# Nanobody edits against a bacterial response regulator

The target is a bacterial two-component system response regulator, possibly just one domain of it.

Target sequence: MGNETVHVIIIDDEDMVRINLADFLEDEGYVVSHVKSGEEGLELIKKQAYNVAIVDMRLPGIDGNTFILKACAVQPALKYLIHTGSADYTLPEELKMLGICPASILYKPVQDMDIIKAGVVNLLR

Starting nanobody, numbered sequentially like the target: QVQLVESGGGLVQPGRSLRLSCAASGYSGTIAYMAWYRQAPGKQRELVASIVMSRYIYYADSVKGRFTISRDNGKNTVYLQMNSLKPEDTAVYYCNVGRLPYWGQGTQVTVSS

Co-folded model of the target and the binder:
Amino acid sequence: MGNETVHVIIIDDEDMVRINLADFLEDEGYVVSHVKSGEEGLELIKKQAYNVAIVDMRLPGIDGNTFILKACAVQPALKYLIHTGSADYTLPEELKMLGICPASILYKPVQDMDIIKAGVVNLLR
Amino acid sequence: QVQLVESGGGLVQPGRSLRLSCAASGYSGTIAYMAWYRQAPGKQRELVASIVMSRYIYYADSVKGRFTISRDNGKNTVYLQMNSLKPEDTAVYYCNVGRLPYWGQGTQVTVSS
Repeated sequence: MGNETVHVIIIDDEDMVRINLADFLEDEGYVVSHVKSGEEGLELIKKQAYNVAIVDMRLPGIDGNTFILKACAVQPALKYLIHTGSADYTLPEELKMLGICPASILYKPVQDMDIIKAGVVNLLR
Repeated sequence: QVQLVESGGGLVQPGRSLRLSCAASGYSGTIAYMAWYRQAPGKQRELVASIVMSRYIYYADSVKGRFTISRDNGKNTVYLQMNSLKPEDTAVYYCNVGRLPYWGQGTQVTVSS
């Protein structure tokens, strides 16, 4: 079994969160793209394939829920890790119907970045 | 057991139309995702069109404006209306539901003079 490179896209409008997460994942050997909005994310996924999207649910423009619904139409194989600062966030029914489960929700701040890596690994099993 | 049956393919001249259908059986519950793929000889299977929650629709650039995806939620059936067909559309067409790795036999579309 050969090692395949894992491609991650991060959608998060908070510069420090987004850049620190991108740097961490690059150091772990992932190929990382990152954008500040769902609209920019949709444009990237039309141009190249990703394995995992890490999605902030509160975004300027379309929110993370709408991003995921549209992105599923564009790249059906894409997996989602939700990275939200809303401590009371729960999965809407539409996302549950797409097979996204509550275990894919990580609440900000995540104390150990290895938790984010573990989330990515679990999605790809 | 989930089964996918594609139909509606055929041999047609360029500029003509075909309507494909795909029935999904053996599936319990509501299907949120339905899609059409195609595979030309010697090429990888590619996504042609998809519909999520009967509302969010994607088309590949090569078919946008010519093809229309739709679905019948009551029968778990997805359709592809293919207008202004071109020789480049020649392929076996497959449907997919639920983003699952199950495929039917497909239906052949051949566009030739």

All structures here are modeled, and every verdict on binding is a prediction drawn from those models rather than a measurement.

## R99S

With the starting nanobody as the reference, what happens when R99 in CDR3 becomes serine?

Result: The mutant is predicted to bind more weakly. R99 lies against target P76 and hydrogen-bonds to the backbone of target P76 and L98. Serine only grazes target P76 and A77, and is probably too short to make those bonds.

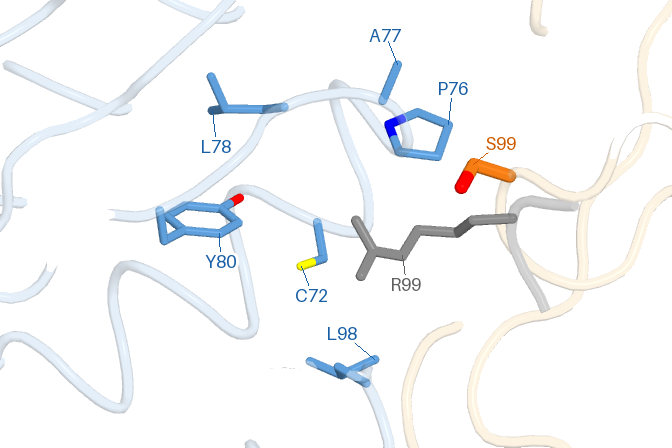
R99S near target P76, A77 and L98, with the old side chain gray, the new one orange and target residues blue. Each close-up shows one of several predicted models, with close polar atoms joined by dashes; the description keeps to bonds found in a majority of the models.

## Y58F

How does removing the hydroxyl from Y58 in CDR2 affect the complex?

Result: The ranking is essentially unchanged, so Y58 stays. Both rings rest on target A73 and V74, suggesting that the nonpolar ring supplies the useful contact.

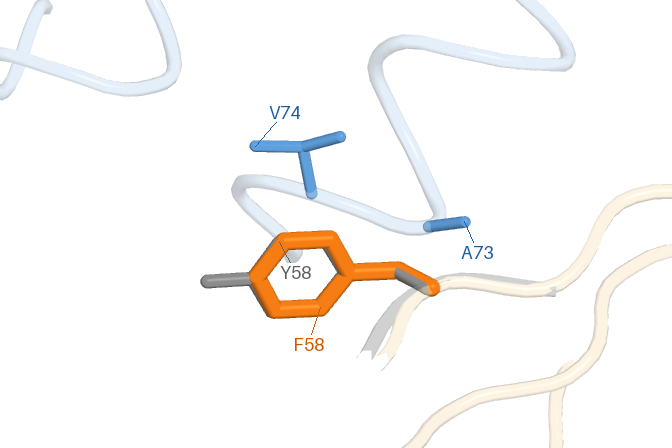
Y58F beside target A73 and V74.

## R55H

What follows when histidine replaces R55 in CDR2?

Result: The mutant ranks about level with the reference and is not kept. The salt bridge to target E94 disappears, and histidine finds no lasting partner, while binder A32 gains contact with target L98. Either the bridge contributes little or the new contact offsets its loss.

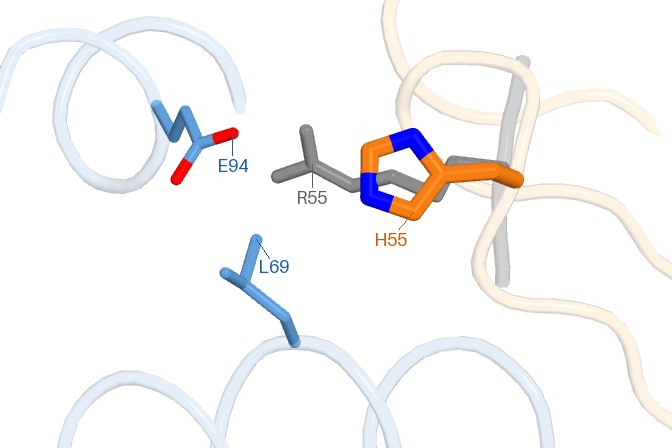
R55H near target L69 and E94.

## Y56M

How does methionine compare with Y56 in CDR2?

Result: The edit is predicted to destabilize the complex. Both side chains contact target L69 and K70, so a change of partners is not the cause. A broad, rigid ring may cover the leucine and the lysine's hydrocarbon stem better than a flexible chain does.

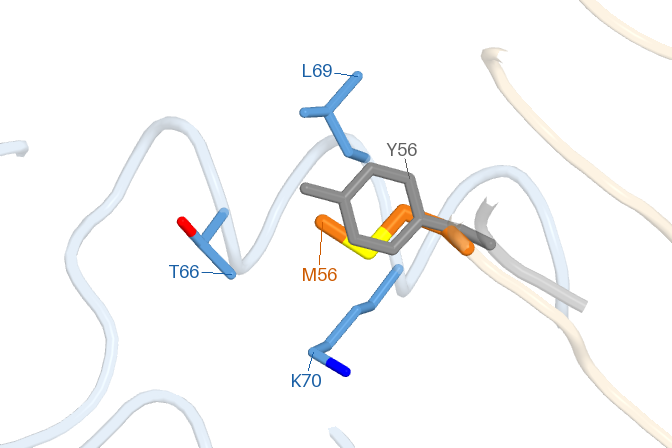
Y56M near target T66, L69 and K70.

## S50G

What is the effect of replacing S50 in CDR2 with glycine?

Result: This mutant ranks worse. Serine sits against target A73 and hydrogen-bonds to its backbone, whereas glycine makes only a glancing contact. Losing both the bond and the close fit is the likely cost.

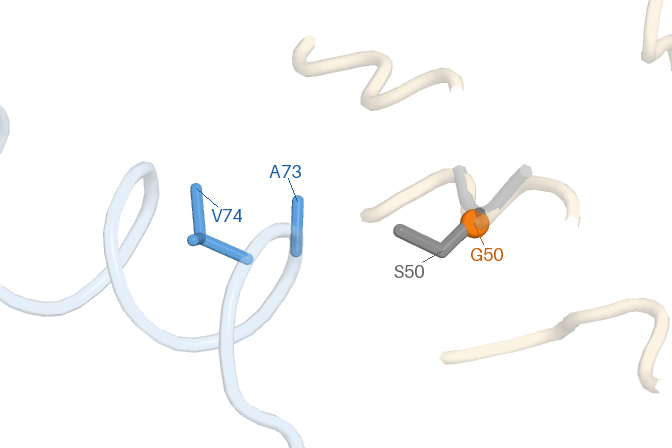
S50G beside target A73 and V74.

## S54G

What does the same substitution do at S54, further along CDR2?

Result: The mutant is predicted to bind more tightly and becomes the reference. Neither residue has a steady contact with the target, so contacts do not explain the gain. Glycine may allow a backbone turn that suits the loop.

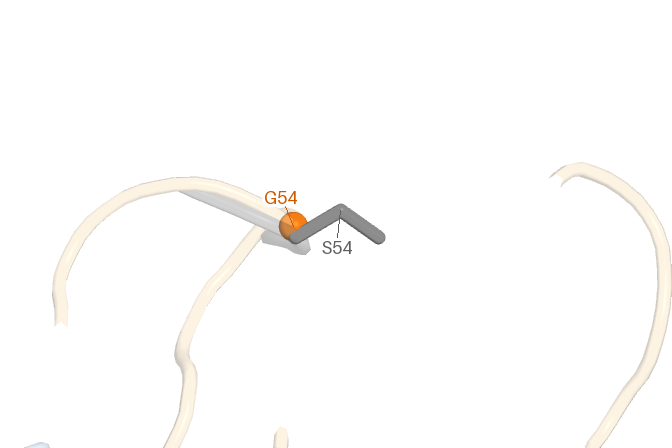
S54G, with no target residue close enough to be drawn.

## Y56M with G54 present

How does methionine at CDR2 position 56 fare in the new reference?

Result: It again ranks worse, and Y56 stays. Methionine still reaches target L69 and K70, as tyrosine does. The same outcome in both backgrounds supports a preference for the ring.

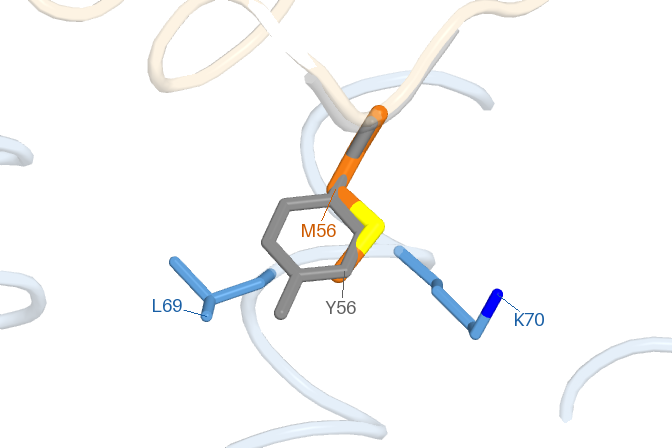
Y56M beside target L69 and K70.

## T30R

What happens when T30 in CDR1 becomes a long, charged arginine?

Result: Predicted binding hardly moves, and T30 remains. Both residues touch target M97. Arginine's hydrocarbon stem can plausibly stand in for threonine, while its charge gains no partner.

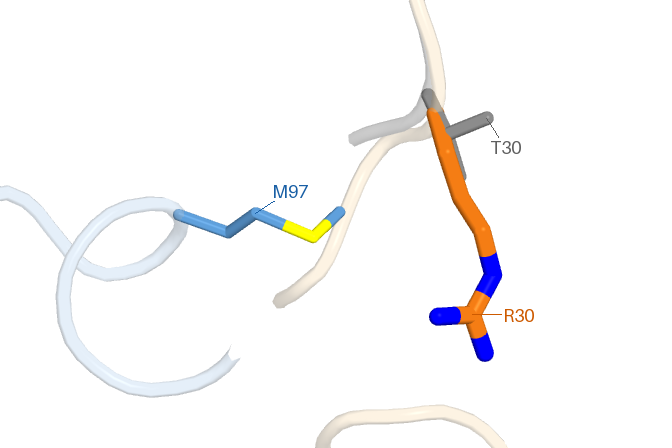
T30R beside target M97.

## Y33F

What comes of removing the hydroxyl from Y33 in CDR1?

Result: The edit is predicted to stabilize the complex and joins G54 in the reference. Phenylalanine keeps the contact with target P76, and binder V52 now also reaches target L69. Aromatic rings fit well against proline, and shedding the polar hydroxyl may let this nonpolar region settle closer.

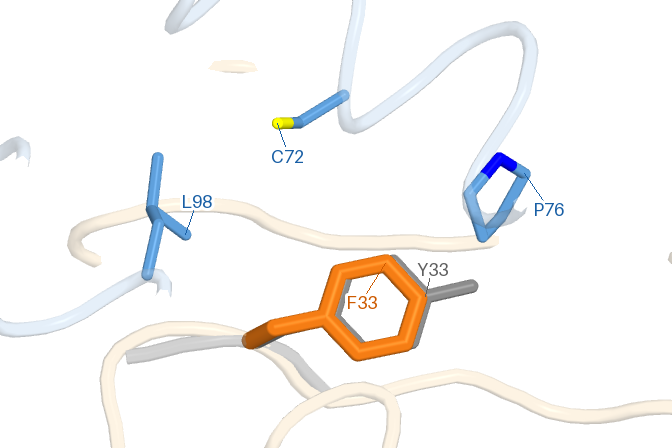
Y33F among target C72, P76 and L98.

## G98A

How does the design respond to alanine in place of G98 in CDR3?

Result: The ranking is much the same, so glycine stays. Neither residue consistently touches the target, and the added methyl group appears to be simply tolerated.

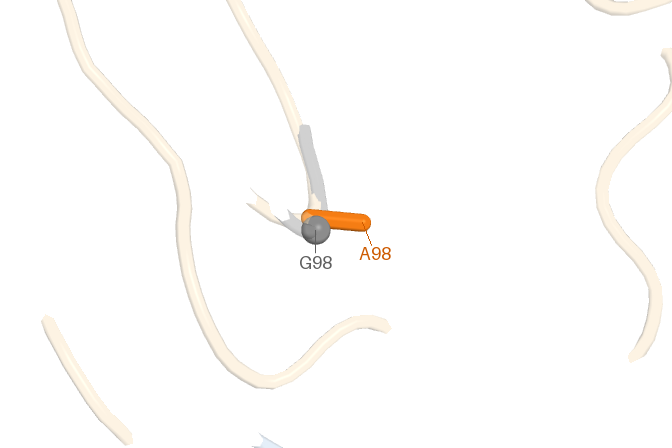
G98A, with no target residue close enough to be drawn.

## T30V

What if T30 in CDR1 becomes valine, similar in shape but nonpolar?

Result: The mutant ties roughly with the reference and is set aside. Valine keeps the contact with target M97, while binder V52 loses its contact with target L69. With threonine, arginine and valine all comparable, position 30 seems undemanding.

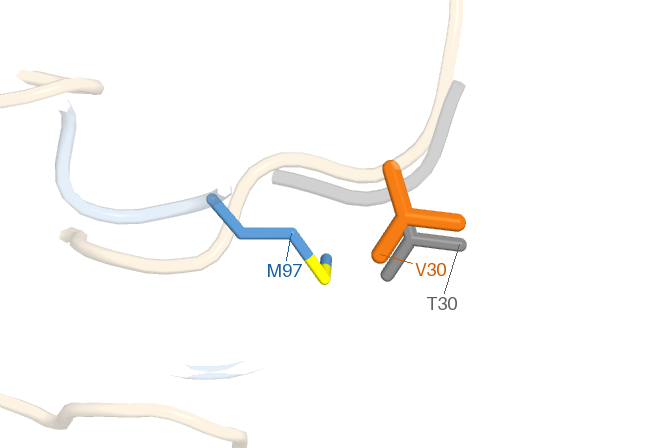
T30V beside target M97.

## V52L

What does lengthening V52 in CDR2 to leucine do?

Result: The mutant ranks far worse, and its model gives no reliable binding arrangement. Valine nestles among target L69, C72, A73 and L98. Leucine may be too bulky for that space, though the uncertain model cannot show a specific clash.

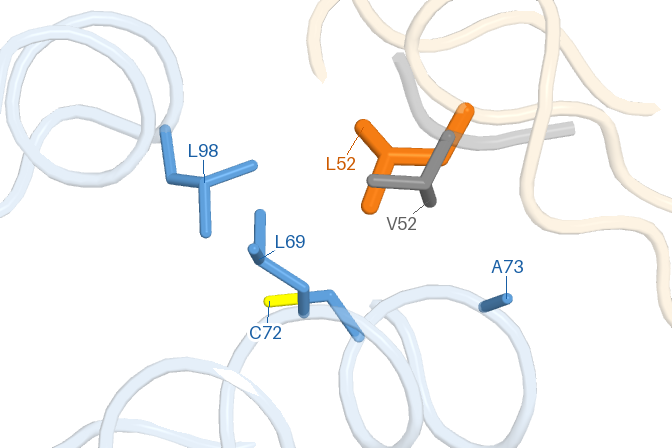
V52L with target L69, C72, A73 and L98.

## P101K

How does lysine compare with P101 in CDR3?

Result: Tighter binding is predicted, and the reference now carries G54, F33 and K101. Neither proline nor lysine holds a contact with the target, but binder R99 gains target C72, and binder L100 gains target P76 and A77. Removing proline's backbone constraint may let these neighbors approach.

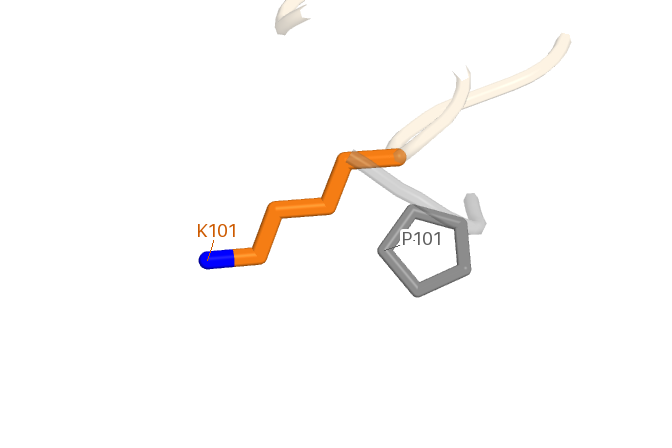
P101K, with no target residue close enough to be drawn.

## V52I

What happens when V52 in CDR2 becomes isoleucine, which shares valine's branching?

Result: The edit is predicted to destabilize the complex, so V52 remains. Isoleucine still contacts target L69, C72, A73 and L98, but binder A32 loses target L98. Together with the leucine result, this suggests that even one extra carbon crowds the site.

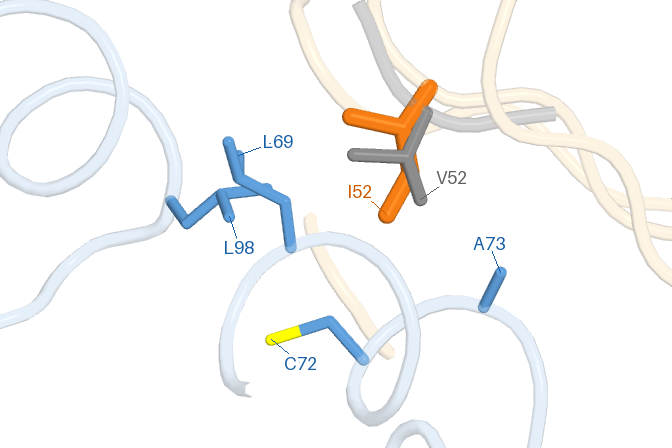
V52I among target L69, C72, A73 and L98.

## K101S

What is the effect of exchanging K101 in CDR3 for serine?

Result: The two rank about equally, and K101 stays. Serine, like lysine, has no steady target partner. The earlier gain therefore seems to come from removing proline rather than adding charge.

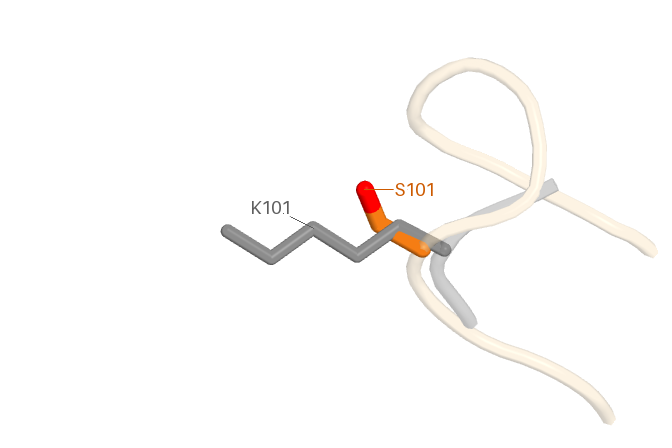
K101S, with no target residue close enough to be drawn.

## G98V

How does a branched valine fare in place of G98 in CDR3?

Result: No clear change in binding is predicted, and G98 is retained. Valine makes no lasting target contact, just as glycine and alanine make none, so modest bulk here appears neutral.

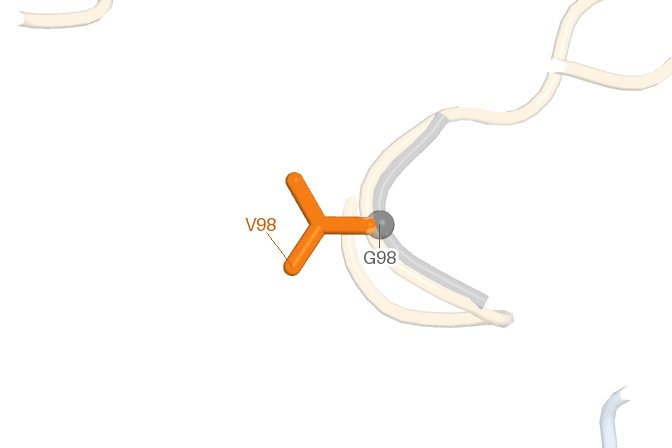
G98V, with no target residue close enough to be drawn.

## F33V

What follows when F33 in CDR1 shrinks to valine?

Result: The mutant is predicted to bind more weakly and is dropped. The contact with target P76 is lost, and valine only brushes target L98. Binder A32 loses target L98, and binder V52 loses target L69 and L98, although binder M53 picks up both. Nonpolar character alone seems insufficient: the ring probably provides reach and supports the surrounding fit.

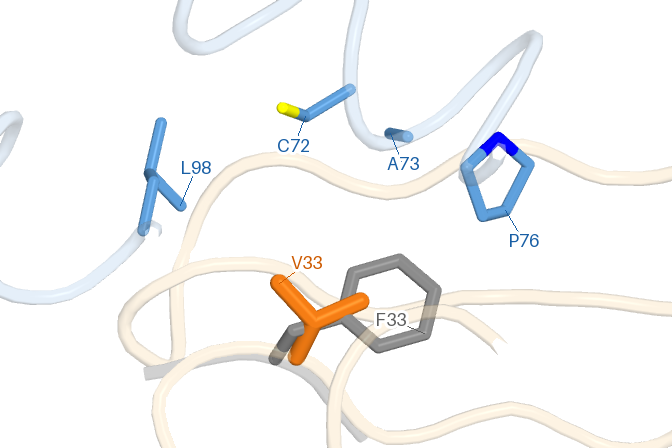
F33V near target C72, A73, P76 and L98.

## The final design

The best design carries S54G, Y33F and P101K. It ranks far better than the starting nanobody, and its interface is predicted with confidence.

Final sequence: QVQLVESGGGLVQPGRSLRLSCAASGYSGTIAFMAWYRQAPGKQRELVASIVMGRYIYYADSVKGRFTISRDNGKNTVYLQMNSLKPEDTAVYYCNVGRLKYWGQGTQVTVSS

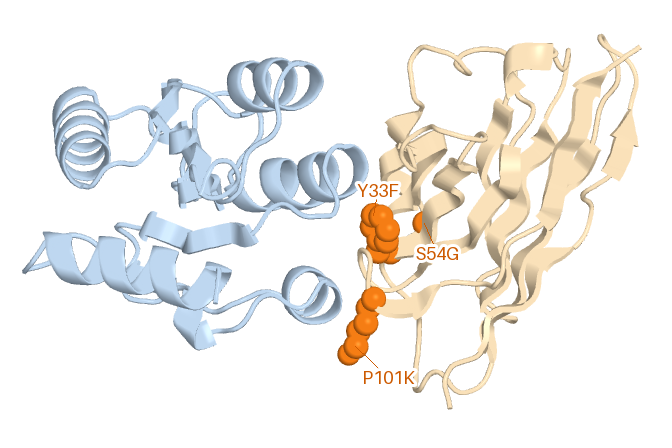
The whole final complex, with the target pale blue, the binder pale orange and side chains that differ from the start as orange spheres.

## What this target wants from a binder

The predictions favor close nonpolar contact with the target's helices and the loop around its P76, secured by hydrogen bonds to its backbone. Binder R99 supplies such bonds to target P76, L78 and L98, and binder S50 to target A73. Shortening either is unfavorable.

Binder position 52 favors valine among target L69, C72, A73 and L98. Aromatic rings suit the positions around it: phenylalanine at 33 against target P76, tyrosine at 56 over target L69 and K70, and either ring at 58 on target A73 and V74. Binder A32, L47, M53 and L100 complete the interface, though their preferences are untested.

Away from direct contact, the models favor glycine at binder position 54 and lysine or serine over proline at 101. Binder positions 30, 55 and 98 tolerate the edits tried, and the salt bridge to target E94 appears dispensable. The predictions argue against enlarging binder V52 or giving up the rings at 33 and 56.